A tryptophan in a surface loop is the most distinctive residue of this site on an RTX toxin-activating lysine-acyltransferase from a Nitrospirota bacterium. Around it are a helical region with histidines and an aspartate, hydrophobic strand residues, and a loop rich in glycine and proline. The binder is a helical miniprotein of 65 residues. All structures and binding effects described here are computed, and none has been measured.

Target sequence: MRHASDIRRTVMTDQRPTDRVSAPEGDRMPSRSGGENQETAAAAVNAALLGEIAWLMMRSPVHRHLFLADLEWLVAPPLKLKQFRLFRRDRVPVAFVSWGLLTDEVEQRVVNGVWRLQPGDWKAGDRLWVVDVVAPYGGLDAITEDLRKRVFPDRTFKVLRPASEGGRPFVEELRGVQVT

Starting binder: QDSWEYMMFKFYLGIMIERIIEILKGGDEETIEFLRKLKEKARDASPEDVFKILKLVDSIMYKRR

Each variant is made from, and compared with, the best design so far, called the baseline.

## Variant 1: Q1W+F51W+L54E

With Q1W+F51W+L54E, the binder is predicted to bind about as well as the starting design, which remains the baseline. The replacements put tryptophans at the N-terminus and in helix 3, and an acid in place of a helix 3 leucine. Neither design settles into a reliable pose, so there are no contacts to interpret.

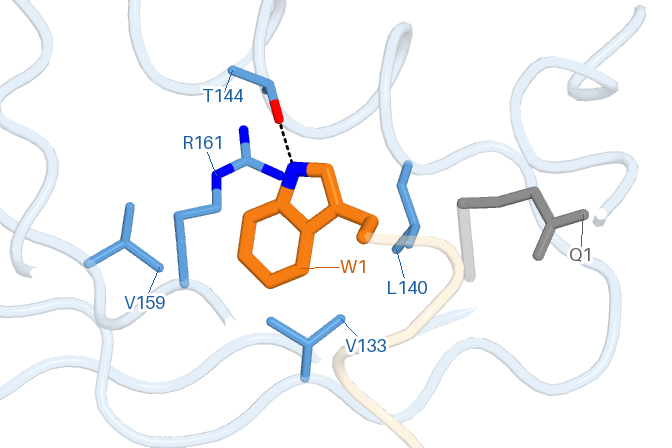
Q1W near target Val133, Leu140 and Arg161, with the old side chain in gray, the new one in orange and target residues in blue. Each close-up shows one of several predicted models, with close polar atoms joined by dashes; the text counts only contacts that most of the models share.

## Variant 2: S3P+F11L+P47N

S3P+F11L+P47N is predicted to bind better and becomes the baseline. A defined pose now emerges. In binder helix 1, Pro3 rests against target Pro162, and Leu11 lies against target Trp115 and Leu160. Asn47, in helix 3, only grazes target Gly166. Leucine may fit this hydrophobic patch more easily than the larger phenylalanine, but the credit cannot be divided among the three replacements.

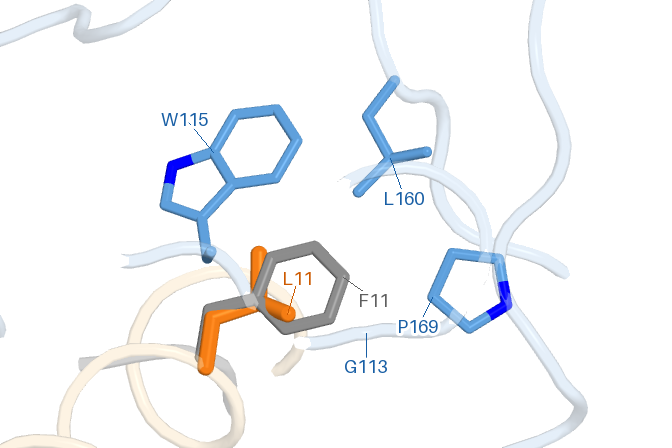
F11L beside target Trp115 and Leu160.

## Variant 3: F9L+L54F+D58L

Predicted binding improves with F9L+L54F+D58L, and all three are carried forward. Binder Leu9 keeps the old phenylalanine's contact with target Val62 but gives up His65. Helix 3 covers that histidine: Phe54 touches it as leucine did, and Leu58 adds a contact that aspartate lacked. A nonpolar surface plausibly suits the face of the ring.

Elsewhere, binder Lys10 gains a hydrogen bond to the target's Gly167 backbone and Ile23 reaches Phe67, while some helix 1 contacts with Val62 and Arg116 lapse.

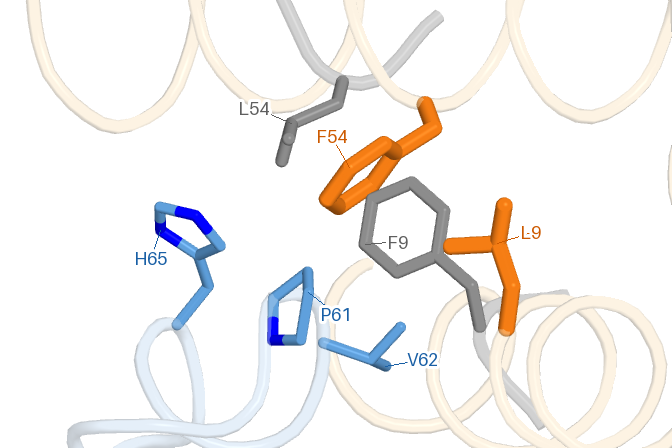
F9L and L54F near target Pro61, Val62 and His65.

## Variant 4: L9Y+Y12N+R19L

L9Y+Y12N+R19L is predicted to bind far worse and is dropped. No reliable pose survives. In the baseline, binder Tyr12 sits among target Val62, His63, Leu66, Leu74 and Trp115 and hydrogen bonds to Asp132. Binder Arg19 lies against target Phe67 and forms a salt bridge with Asp70. Asparagine is too short to fill the tyrosine's place and leucine cannot pair with an acid, so either could explain the loss. A bulkier Tyr9 beside target Val62 may also contribute.

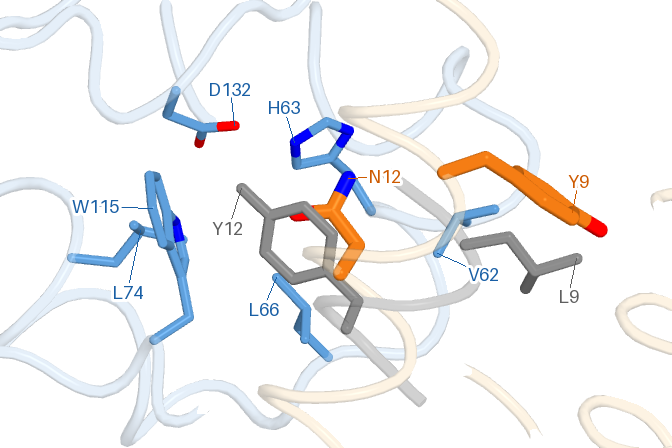
Y12N and L9Y with target Val62, His63, Leu66, Leu74, Trp115 and Asp132.

## Variant 5: L11M+D44E+F54A

L11M+D44E+F54A leaves predicted binding essentially unchanged, and the baseline stands. Binder Met11 keeps target Trp115 but loses Leu160. Glu44, in helix 2, preserves the aspartate's salt bridge to target Arg168, while Ala54 no longer reaches His65. New helix 1 contacts with target Pro61, Val62 and Arg116 may offset the losses. A large side chain at binder position 54 appears dispensable in this setting.

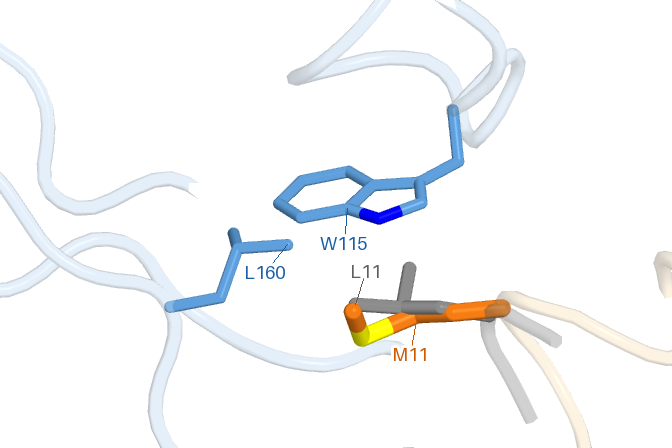
L11M beside target Trp115 and Leu160.

## Variant 6: I15W+I20D+F54T

The prediction for I15W+I20D+F54T is much worse binding, so the baseline is kept. The pose is no longer well defined. Binder Ile15 had been lying against target Trp73 and Trp115, where another tryptophan may be too bulky. Asp20 puts a charge where isoleucine brushed target Phe67. Thr54 replaces the ring against target His65, but since alanine was tolerated there, the helix 1 replacements are the likelier causes.

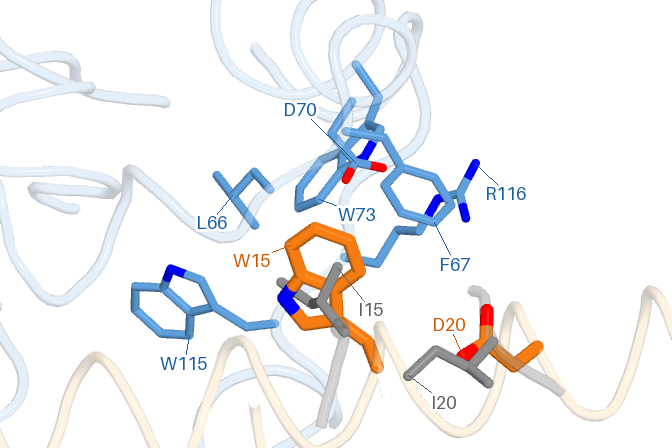
I15W and I20D near target Phe67, Trp73 and Trp115.

## Variant 7: A42V+M61K

A42V+M61K is predicted to bind better, making it the new baseline. Binder position 42, in helix 2, has no lasting target contact with either side chain. In helix 3, Lys61 retains methionine's contact with target Phe67 and adds a hydrogen bond to the His65 backbone. Lysine suits such a spot, offering a hydrocarbon stem for the ring and an amine for a carbonyl, although an indirect effect of Val42 cannot be excluded. Binder Met16 also gains target Leu66, and Arg19 is no longer close to the like charge of target Arg116.

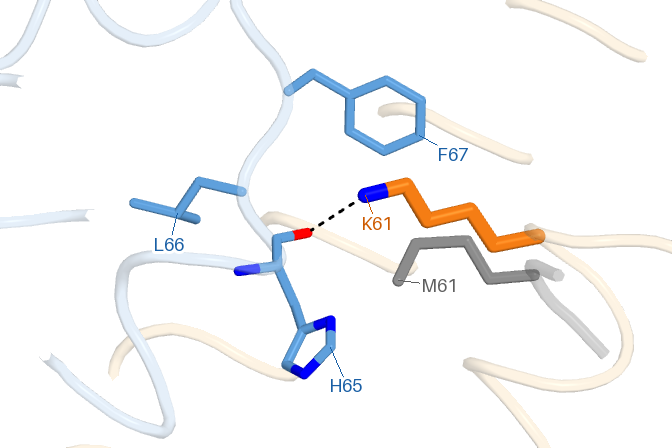
M61K beside target His65, Leu66 and Phe67.

## Variant 8: R43K

R43K alone makes no appreciable difference to predicted binding and is not adopted. In helix 2, binder Arg43 touches target Asn112 and hydrogen bonds to its backbone, but lies against the similarly charged Arg168. Lysine loses Asn112 and keeps the Arg168 contact without the close approach of charges. Meanwhile binder Tyr12 gains a hydrogen bond to target Trp115, and Arg19 again nears Arg116. Gains and losses seem to cancel.

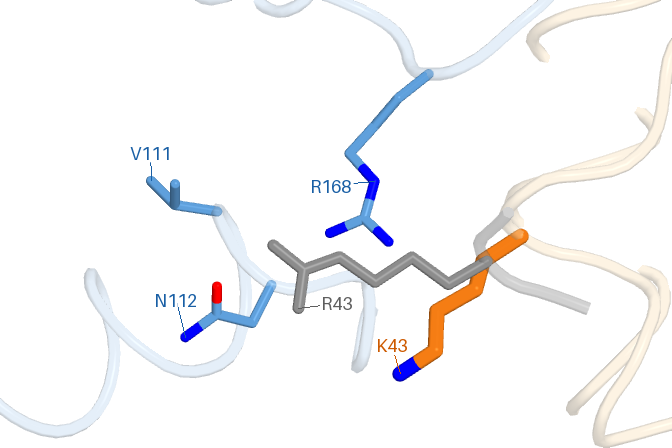
R43K near target Asn112 and Arg168.

## Variant 9: R19Y+I23V+D44E

R19Y+I23V+D44E is set aside, being predicted to bind far worse. Binder Tyr19 touches target Phe67 and Ala69 but cannot reproduce the salt bridge to Asp70, and the shorter Val23 falls away from Phe67. Binder Arg43 also loses its hydrogen bond to target Asn112. Glu44 still pairs with target Arg168 and was tolerated in variant 5, which points toward the helix 1 replacements.

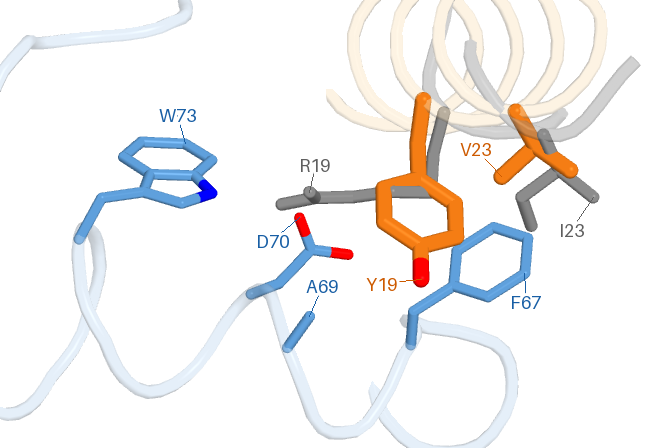
R19Y and I23V near target Phe67, Ala69 and Asp70.

## Variant 10: K10E+E18L+R19M

For K10E+E18L+R19M, predicted binding is again far worse, and the baseline holds. The binder has no dependable pose. Glu10 cannot donate lysine's hydrogen bond to the target's Gly167 backbone, Leu18 removes an acid at the fringe of target Arg116, and Met19 has no charge to offer Asp70. This repeats the pattern seen on replacing binder Arg19, though never without other changes.

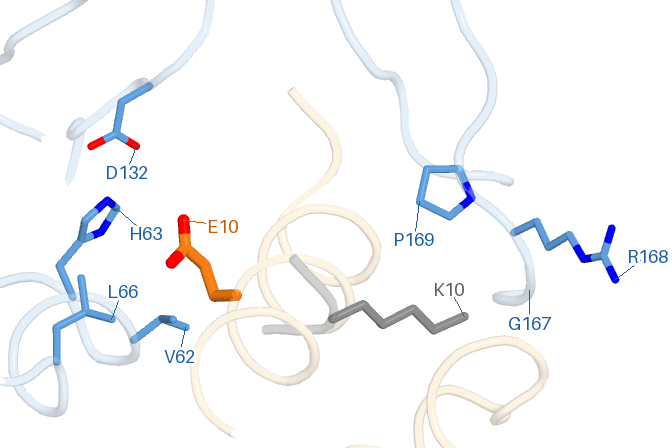
K10E, with the variant laid onto the earlier design's pose, near target Gly167, Arg168 and Pro169.

## Variant 11: K10M

The single replacement K10M is predicted to bind better and joins the baseline. Binder Met10 gives up the hydrogen bond and contact with target Gly167 and lies against Pro169, which binder Tyr6 now also reaches. Binder Met8 gains target Val62, while Pro3 leaves Pro162 and the Arg43 side chain withdraws from Arg168.

A flexible nonpolar side chain apparently gains more against proline than lysine did from its hydrogen bond, which at an exposed loop must compete with water. Loss of that bond is therefore unlikely to explain variant 10.

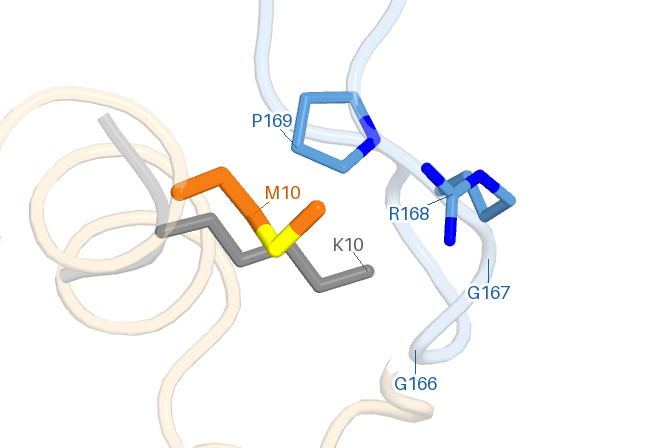
K10M beside target Gly167, Arg168 and Pro169.

## Variant 12: W4Y+M16F+N47L

W4Y+M16F+N47L is predicted to bind much worse and is not kept. Binder Trp4 spans target Val133, Leu140 and Pro162, whereas the smaller tyrosine loses Pro162 and hydrogen bonds to the Val133 backbone. Phe16 keeps methionine's partners, target Val62, His65 and Leu66, and Leu47 merely skims the target loop around Gly166.

Binder Tyr6, Tyr12 and Ile20 lose target Pro169, Leu66 and Phe67, respectively, suggesting that helix 1 is less well seated. A restored salt bridge from binder Asp44 to target Arg168 does not compensate.

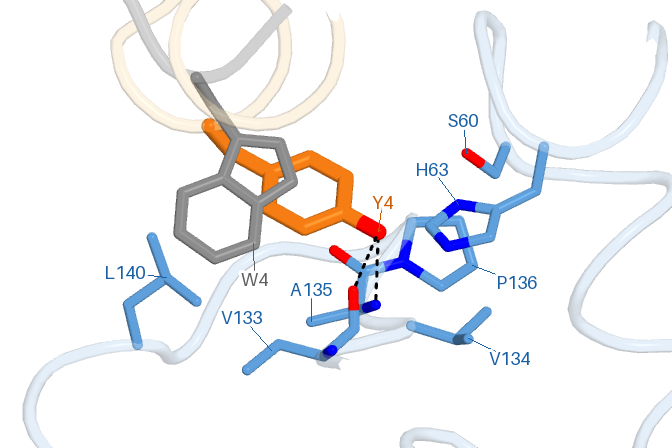
W4Y beside target Val133 and Leu140.

## Variant 13: Y6W+M8H+L58W

With Y6W+M8H+L58W, predicted binding becomes far worse, leaving the baseline in place. Binder Trp6 loses tyrosine's hold on target Arg168 and Pro169. His8 keeps target Val62 and adds His63 and a hydrogen bond to the Val133 backbone, while Trp58 still touches His65. However, binder Tyr12 and Met16 both lose target Val62, and the Ala45 backbone loses its hydrogen bond to Arg168. The new rings may displace neighbors that were already well placed.

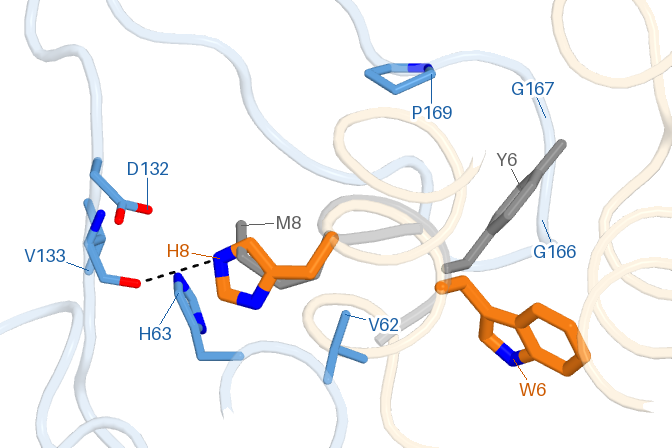
M8H and Y6W near target Val62, His63, Val133 and Pro169.

## Variant 14: R43K+Y62K

R43K+Y62K is predicted to bind about as well as the baseline, which is retained. Binder position 43 now hydrogen bonds to target Arg168 through its backbone, and lysine does this as arginine did. In helix 3, Lys62 loses tyrosine's contact and hydrogen bond with target His65. These seem to add little, perhaps because other binder residues also cover that histidine.

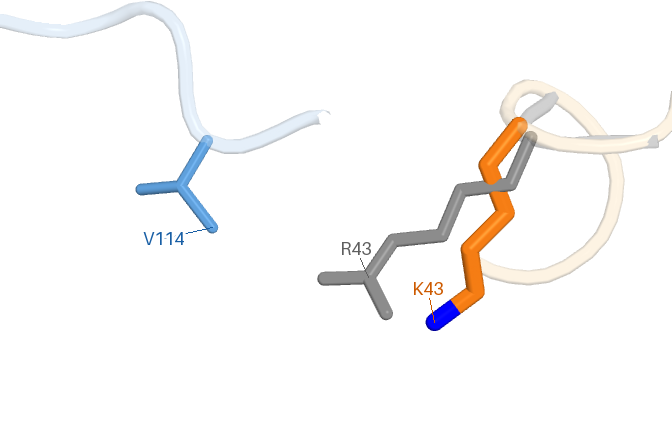
R43K near target Val114.

## Variant 15: L11M+R43I+L58R

L11M+R43I+L58R is predicted to bind far worse and is discarded. Binder Met11 keeps target Trp115 and Leu160, and Ile43 touches Gly113 and Arg168, forming a backbone hydrogen bond with the latter. Arg58 makes only slight contact with target His65, which leucine covered. Binder Tyr6 loses target Pro169, Met16 loses Val62, and Ala45 trades its bond to Arg168 for one to Gly167. Met11 was tolerated earlier, so suspicion falls on the other replacements, but this mix of gains and losses does not clearly explain so large a drop.

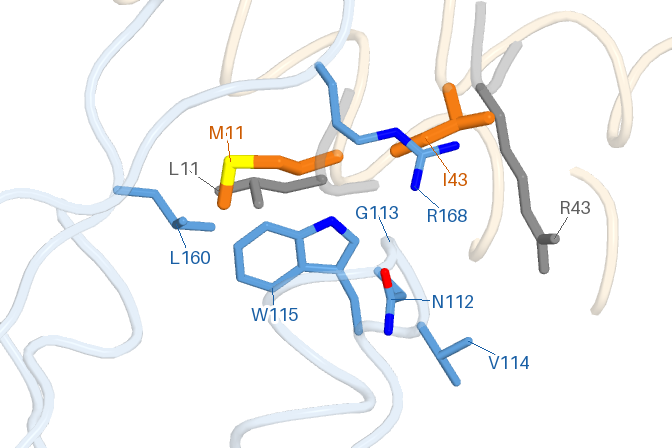
R43I and L11M with target Gly113, Trp115, Leu160 and Arg168.

## Variant 16: Y12N+I20T

Predicted binding is much worse for Y12N+I20T, and the baseline is unchanged. Of tyrosine's partners, binder Asn12 retains only target Leu66, and the hydrogen bond to Asp132 is gone. The smaller, polar Thr20 loses target Phe67. Binder contacts with target Arg168 and Pro169 also disappear. Together with variant 4, this suggests that Tyr12 anchors the helix, although Thr20 may share the blame.

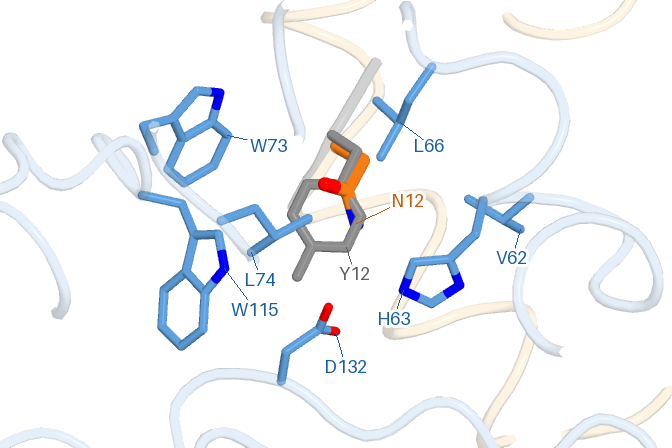
Y12N among target Val62, His63, Leu66, Leu74, Trp115 and Asp132.

## Variant 17: I15T+N47T

I15T+N47T is predicted to bind worse and is not carried forward. Binder Thr15 keeps target Trp73 but loses isoleucine's contact with Arg116. Thr47, which replaces a glancing contact, hydrogen bonds to the target's Gly166 backbone, and binder Glu22 gains a salt bridge to Arg116. These polar additions apparently fail to repay the reduced hydrophobic surface at position 15.

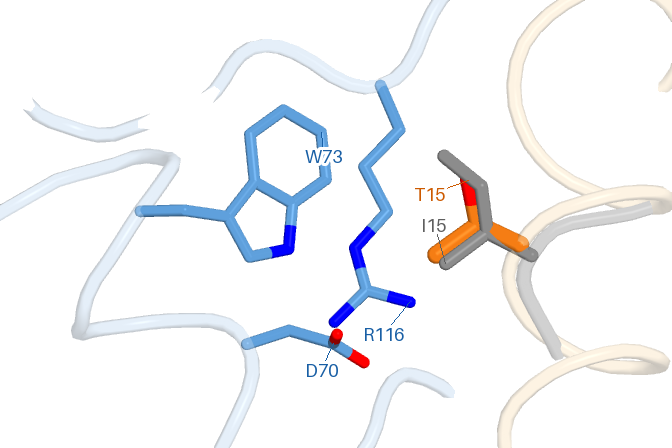
I15T beside target Asp70, Trp73 and Arg116.

## The resulting design

The best design is variant 11, which carries S3P+F9L+K10M+F11L+A42V+P47N+L54F+D58L+M61K. It has a confidently modelled interface and is predicted to bind far better than the starting binder.

Final binder: QDPWEYMMLMLYLGIMIERIIEILKGGDEETIEFLRKLKEKVRDASNEDVFKIFKLVLSIKYKRR

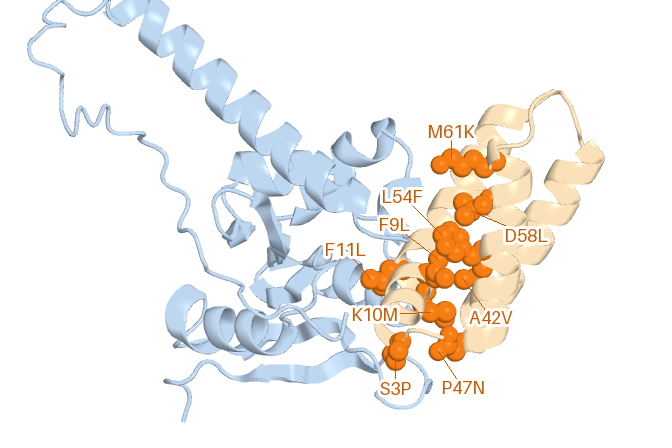
The final complex, with the target in pale blue, the binder in pale orange and side chains that differ from the start as orange spheres.

## What this target favors

The predictions favor a largely hydrophobic face on binder helix 1. At its center, Tyr12 fills the space among target Val62, His63, Leu66, Leu74 and Trp115 and directs its hydroxyl to Asp132. Toward the N-terminus, binder Trp4 covers target Val133, Leu140 and Pro162, while Tyr6, Met7 and Met10 gather around Pro169. Medium-sized nonpolar side chains suit binder position 11 against target Trp115 and Leu160, position 15 against Trp73, and positions 8, 9 and 16 against Val62. Farther along, binder Arg19 supplies a positive charge for target Asp70, while Ile20 and Ile23 cover Phe67.

On helix 3, the favored pairing is Leu58 against target His65 and Lys61 reaching its backbone across Phe67. Binder positions 54 and 62 appear more forgiving, and position 43 accepts arginine or lysine.

The predictions argue against shrinking binder Tyr12, removing the charge at 19, putting polar residues at 15 or 20, and introducing tryptophan at 6, 15 or 58. These cautions are inferred from combined replacements, whereas the preference for methionine over lysine at 10 rests on a single one. Across the series, an added hydrogen bond seldom makes up for lost hydrophobic fit.